Mutating a nanobody against a DUF779 domain-containing protein

The target is a DUF779 domain-containing protein from Bacteroidota: MIARVKMTEITANAVKQLQEKHGELFFFQSGGCCEGSQPLLYEKGSFYVGSRDVLLGNVNGCDYYMSPTEFKYWQYTELTIDAVPGVGVGGFSLESTIGLTFVTKSRLFTEEELVELNKLENSIAKI

The starting nanobody, numbered sequentially rather than by an antibody scheme: QVQLVESGGGLVQPGRSLRLSCAASGYTVEYLALAWYRQAPGKQRELVASIAIGGTTNYADSVKGRFTISRDNGKNTVYLQMNSLKPEDTAVYYCNVYGTDYWGQGTQVTVSS

In silico complex, binder last:
Amino acid sequence: MIARVKMTEITANAVKQLQEKHGELFFFQSGGCCEGSQPLLYEKGSFYVGSRDVLLGNVNGCDYYMSPTEFKYWQYTELTIDAVPGVGVGGFSLESTIGLTFVTKSRLFTEEELVELNKLENSIAKI
Amino acid sequence: QVQLVESGGGLVQPGRSLRLSCAASGYTVEYLALAWYRQAPGKQRELVASIAIGGTTNYADSVKGRFTISRDNGKNTVYLQMNSLKPEDTAVYYCNVYGTDYWGQGTQVTVSS
């Protein structure tokens, strides 16, 4: 089934470990070319998600949000959340507590995938 | 697979204009968010201008009012119109599908007094 967001096995294992410790988690990707292009993992309730923020989907039990401004740039790309060793400068993302930094890999959806996505998500035009 | 080819770079005097082109193939430019970056010798690559899906544009402060990014869906091409060029605009200019690893080869712009 086509989805806007996926994660690697290493990311899925890290998220599971953090869910066991912290409970319900979610991702947020805010605007910006550098720092704001990384996914951040938060405890539910520790970060405000605005009514205009875009829900991209649920990945491994975590909702994935993106600002509406950022979505205008990522609307036709598939995002894969990967994890690398290390701790990003100034980040408060939960994976830093286990020595990881989440990063995003992306590819363009094919035209066939965009047709399927549009059928599935009746709301592509609203965004 | 999307491919991007930049053109239009060259050597120009300060105060002159150039128009850079980024021709896309393998994907319709209407579905792309595209950006122009530049890299001067010994400097980090920096965002110059972007055009989102739907046409919203953004510019670095150093080029606002002088540079204009635009999209021509009929030619599957994005342009960077660069007016009032300054020596500090000297760099290799790259077209990129915003947020992805799809980059062009770059085109050199040299502004020399």

All structures and outcomes here come from computed predictions, not from measurements.

The first mutant was Y27→N + A52→F. In the starting nanobody, the initial reference, Y27 in CDR1 lay against target L108 and hydrogen-bonded to the F109 backbone, while A52 in CDR2 touched target K72 and Y73. What the pair did, basically, was reduce predicted binding. The complex could not be modelled reliably, and either mutation could have been responsible.

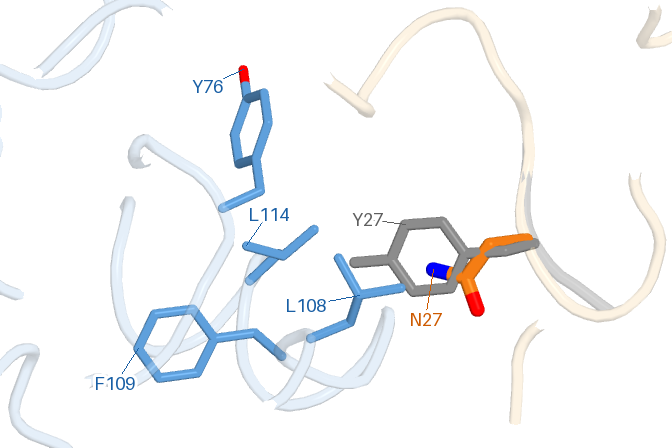
Y27→N overlaid on the earlier pose near target Y76, L108, F109 and L114, with the old side chain gray, the new one orange and target residues blue. Only one of the repeated predictions is pictured each time, with dashes for its possible hydrogen bonds; only those that persist from model to model count as bonds in the text.

S50→F replaced a CDR2 serine that touched and hydrogen-bonded to target Y73. This mutant underperformed the reference in the prediction. Its placement was uncertain, but phenylalanine cannot make the hydroxyl's hydrogen bond and may have been too bulky.

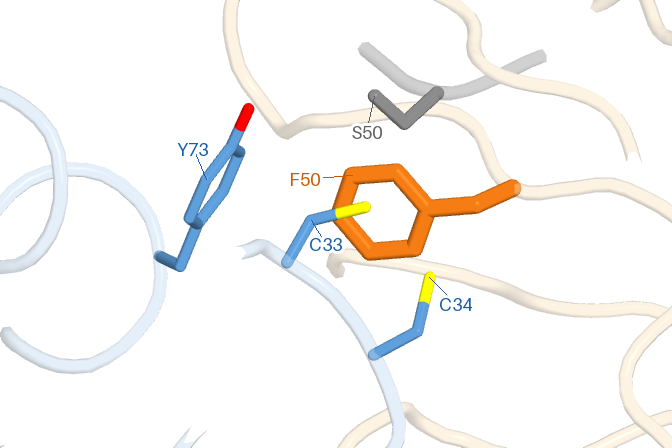
S50→F near target C33, C34 and Y73.

Y98→F + G99→N changed CDR3, where Y98 rested on target Y73 and the G99 backbone hydrogen-bonded to target S106. The combination appeared to compromise modelled binding. No dependable structure emerged to tell the two effects apart.

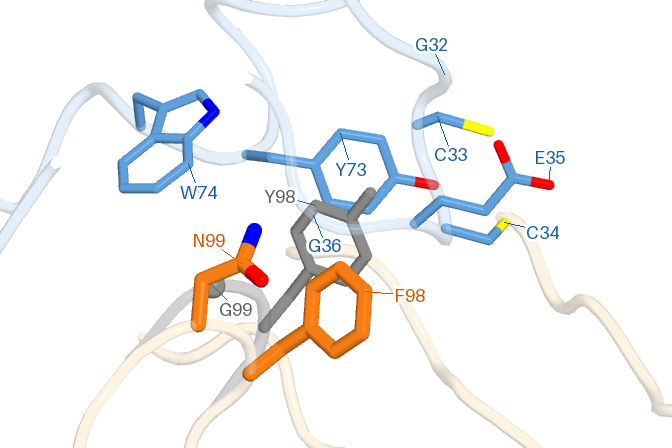
Y98→F + G99→N near target C33, C34, E35, Y73 and W74.

Next came T28→D + A33→N + A52→F. T28 in CDR1 had no consistent target contact, A33 in the same loop touched target Y73, and A52 met target K72 and Y73. The effect on predicted binding was a large improvement, making this the reference.

D28 still had no partner, but N33 hydrogen-bonded to the target Y73 backbone and F52 lay against target C33 and Y73. The interface also rearranged: nanobody S50 and Y98 lost their interactions with Y73, T56 gained a hydrogen bond to it, and I53 moved against it while losing a backbone bond to target K72. G99 gained a backbone-to-backbone bond with target S106. The N33 amide may have anchored this arrangement, though no mutation was isolated.

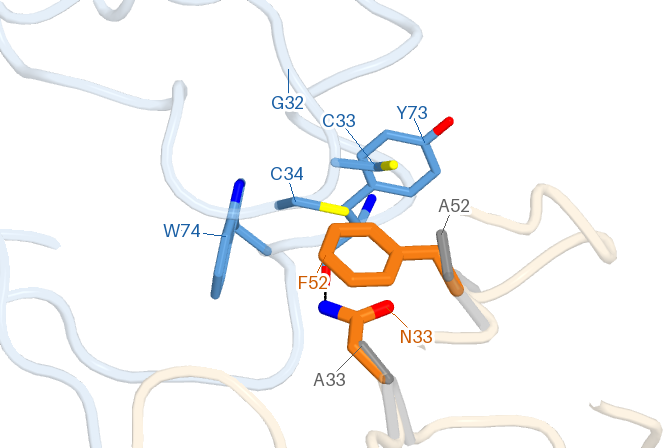
A52→F and A33→N near target C33, Y73 and W74, with the old nanobody overlaid on the new pose.

In S50→D + G99→N, the serine now only grazed target C33, and the glycine held target S106 through its backbone. The computed verdict was stabilizing for binding, and both mutations were carried forward. D50 only brushed target C34. N99 kept the backbone bonds, touched target W74 and added hydrogen bonds to T104, its backbone and S106. An amide suits this hydroxyl-bearing strand, which makes N99 the likelier contributor. Its earlier showing alongside Y98→F suggests that any benefit depended on the surrounding residues.

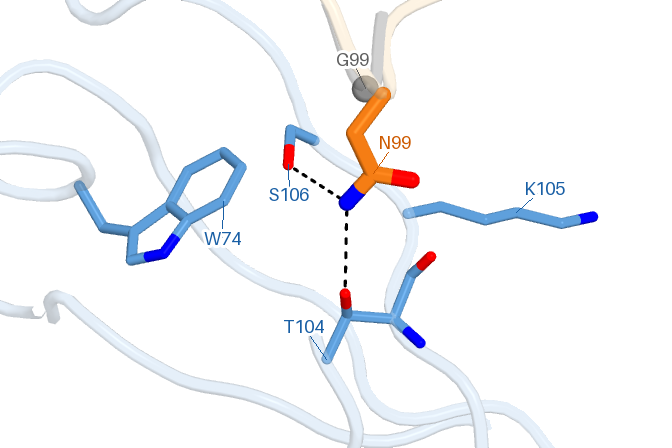
G99→N near target W74, T104, K105 and S106.

N33→A + I53→Y + Y98→F altered all three CDRs. N33 had bonded to the target Y73 backbone, I53 sat against target Y73 and Y76, and Y98 against target W74. Together, the mutations sharply cut predicted binding. There was no trustworthy model to inspect; alanine cannot replace the amide's hydrogen bond, but the other changes could also have contributed.

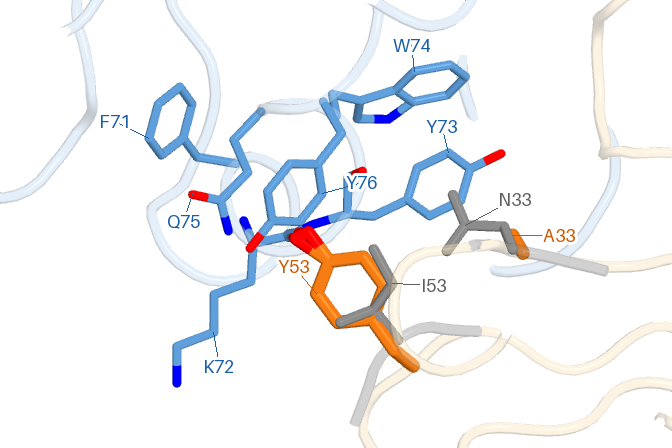
I53→Y and N33→A near target K72, Y73, W74 and Y76.

L32→Y + Y59→F + D101→S replaced a CDR1 leucine touching target L108, a CDR2 tyrosine with no lasting contact, and a CDR3 aspartate that skimmed target S106. This nanobody was predicted to fall far short of the reference. Its position was unresolved. Tyrosine might have crowded the leucine-to-leucine contact, though it was never tested alone.

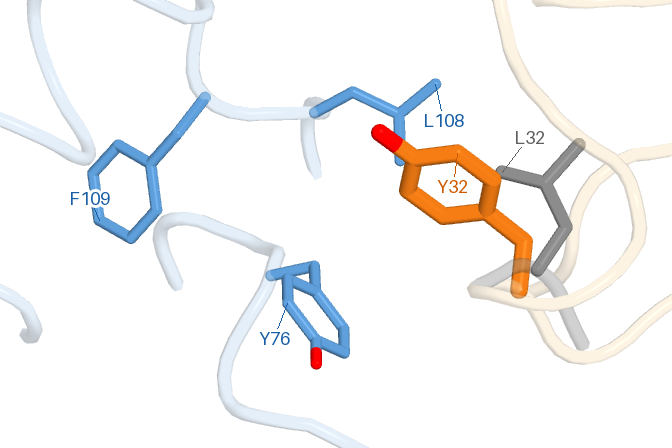
L32→Y overlaid on the earlier pose near target Y76, L108 and F109.

N33→R + T100→K replaced the asparagine bonded to the target Y73 backbone and a CDR3 threonine resting on target S106. In the modelling, this appeared to compromise binding severely. No clear binding mode remained. Both replacements are long and positively charged, and either may have fitted poorly where a short polar residue had been.

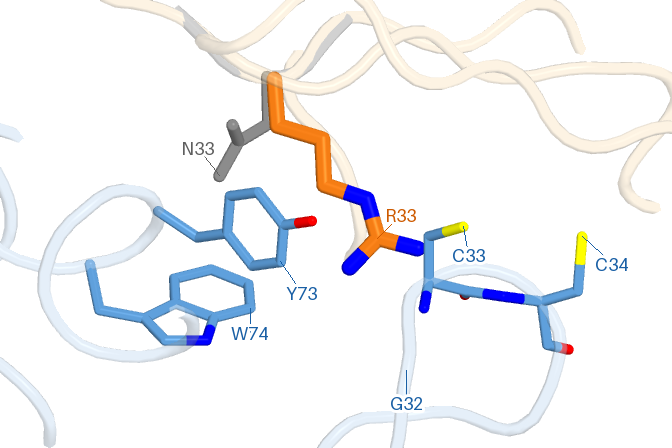
N33→R overlaid on the earlier pose near target C33, C34, Y73 and W74.

D28→S changed a CDR1 residue with no regular target contact. Judged against the reference, the predicted effect was an improvement, and the mutation was kept. Serine had no consistent partner either, so the contacts do not explain the gain. An effect on loop shape or charge is possible.

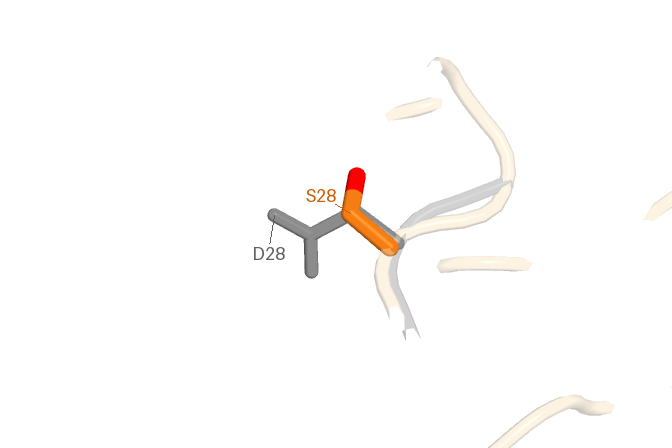
D28→S, with no target residue close enough to be drawn.

I53→Y, on its own this time, replaced the isoleucine lying against target Y73 and Y76. It was computed to be strongly destabilizing for binding. The tyrosine touched target K72 and Y76 but no longer Y73, suggesting that a compact, branched side chain fitted against the two rings better. This mutation may have been enough to account for the loss in the triple mutant containing it.

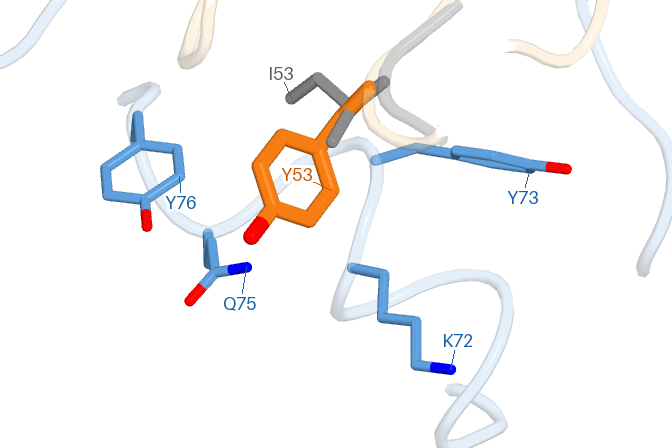
I53→Y near target K72, Y73, Q75 and Y76.

Y27→S replaced the tyrosine that leaned on target L108 and bonded to the F109 backbone. What this did was lower predicted binding drastically. Serine made no persistent target contact. Although it has a hydroxyl, it was probably too short to reach either partner.

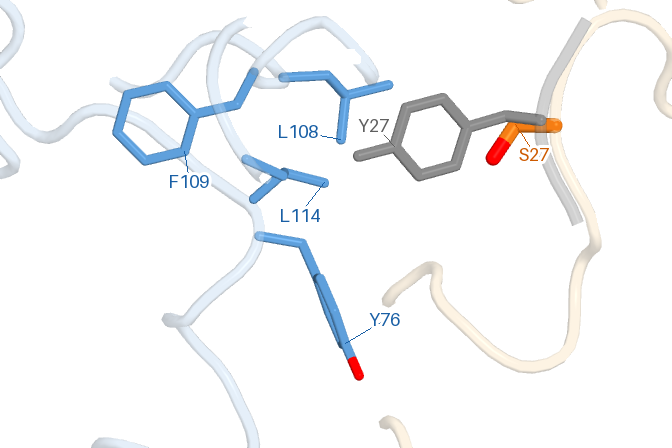
Y27→S near target Y76, L108, F109 and L114.

Y98→F alone removed the hydroxyl from the ring touching target W74. The mutant roughly matched the reference in predicted binding and was not adopted. Phenylalanine kept the W74 contact and also touched target C34, so the hydroxyl seemed dispensable in this background.

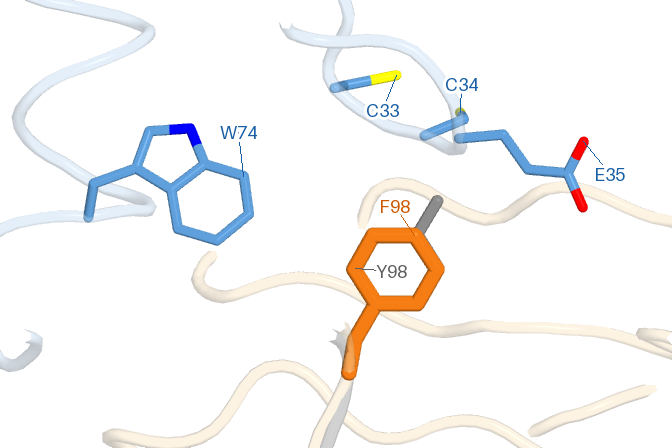
Y98→F near target C33, C34, E35 and W74.

Y27→F made the same substitution at the tyrosine contacting target L108 and the F109 backbone. It appeared to weaken computed binding greatly. The model could not settle on a placement. Since only the hydroxyl was removed, the likely cause was loss of the hydrogen bond to F109.

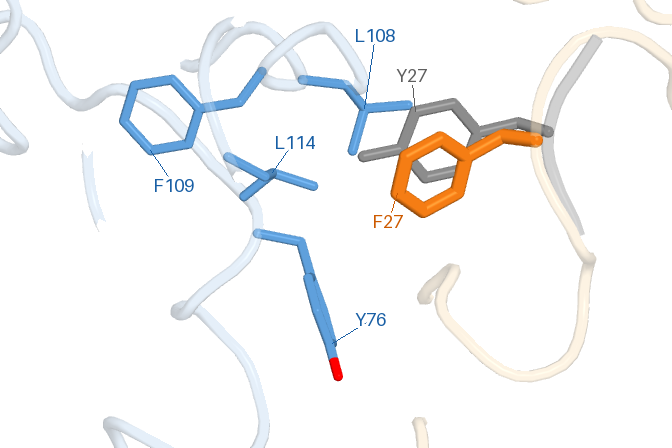
Y27→F near target Y76, L108, F109 and L114.

Y27→D swapped that tyrosine, with its target L108 and F109 contacts, for an acid. The expected effect on binding was a large reduction. Again no reliable complex formed in the model. Aspartate is short, and its charge is a poor match for leucine. The series suggested that both the ring and its hydroxyl were needed.

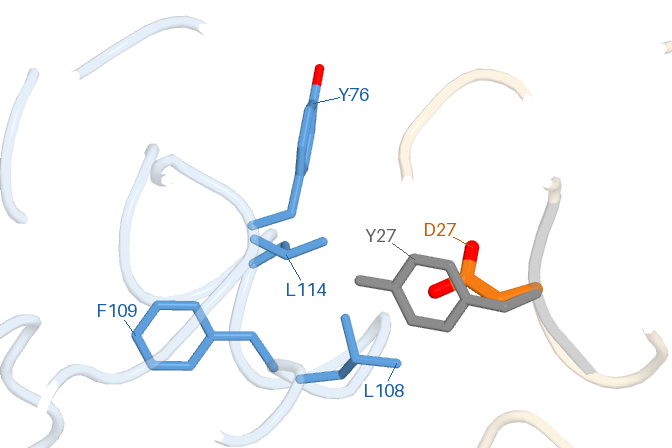
Y27→D overlaid on the earlier pose near target Y76, L108, F109 and L114.

Y98→L put an aliphatic side chain in place of the ring against target W74. The prediction classed it as destabilizing for binding. Leucine made only glancing contact with target C34, W74 and S106, and neighboring N99 lost hydrogen bonds to the target T104 backbone and S106. Since phenylalanine was tolerated, a flat ring probably both filled this spot and helped position N99.

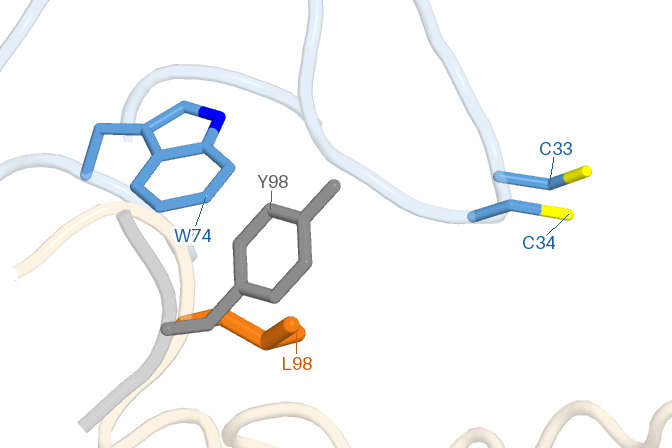
Y98→L near target C33, C34 and W74.

T100→Q lengthened the CDR3 residue resting on target S106. The result was a steep drop in predicted binding. No convincing pose was found. Lysine here had also been part of a poorly ranked mutant, so the site may prefer a short, beta-branched residue, which could help keep the loop extended along the target strand.

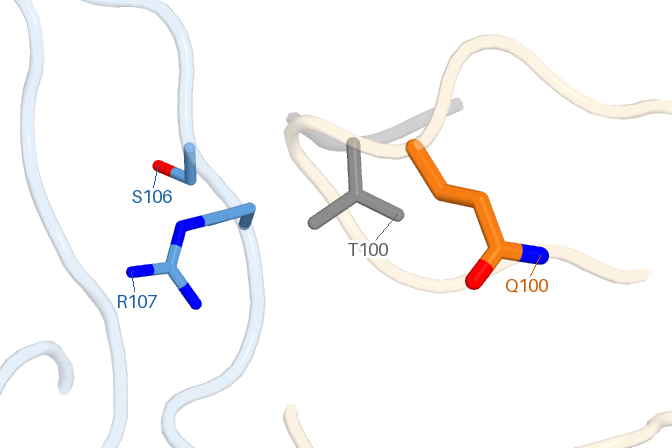
T100→Q overlaid on the earlier pose near target S106 and R107.

F52→A restored the original alanine in place of a ring touching target C33, Y73 and W74. This nanobody was predicted to outbind the reference, and replaced it. A52 kept the C33 and Y73 contacts. Nanobody N33 gained contact with target C33, and D50 and Y98 settled against target C34, although N99 lost its W74 contact. The smaller residue probably let the target's cysteine loop come closer, so phenylalanine may have been merely tolerated in the earlier gain.

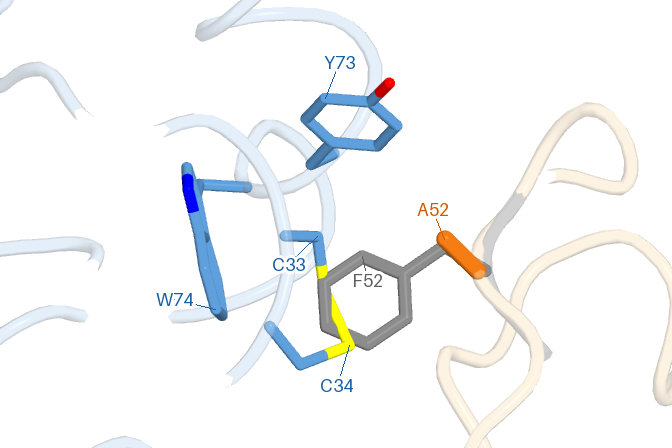
F52→A near target C33, C34, Y73 and W74.

That mutant was the best overall, with a confidently modelled interface and far better predicted binding than the start. Its net mutations were T28→S + A33→N + S50→D + G99→N, giving this sequence: QVQLVESGGGLVQPGRSLRLSCAASGYSVEYLNLAWYRQAPGKQRELVADIAIGGTTNYADSVKGRFTISRDNGKNTVYLQMNSLKPEDTAVYYCNVYNTDYWGQGTQVTVSS

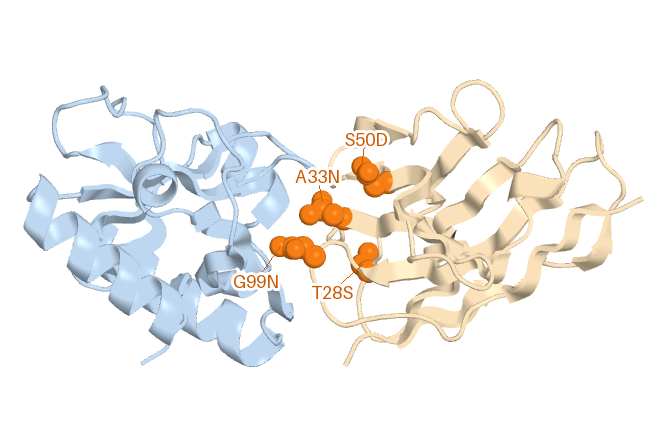
The final complex, with the target pale blue, the nanobody pale orange and side chains that differ from the start as orange spheres.

Around target L108 and F109, the predictions favor tyrosine at nanobody position 27, supplying both a ring and a hydrogen bond, with V2, L32, V97 and Y102 completing the hydrophobic contact with L108. Along target T104 and S106, they favor a hydrogen-bonding asparagine at 99 in the final background and a compact threonine at 100.

At target Y73, W74 and Y76, they favor a branched isoleucine at nanobody position 53 and an aromatic ring at 98, with Y31 also touching Y76. Asparagine at 33 offers a bond to the Y73 backbone. By the target's C33 to E35 loop, they favor a small alanine at 52, while nanobody L47, D50, N58 and Y98 add contacts. The individual contributions of nanobody N33, D50 and N99 were never isolated, and the preference for serine over aspartate at 28 remains unexplained.

The changes the predictions argue against are replacing nanobody Y27, even with phenylalanine, putting large rings at 50, 52 or 53, trading the ring at 98 for leucine, and lengthening the side chain at 100.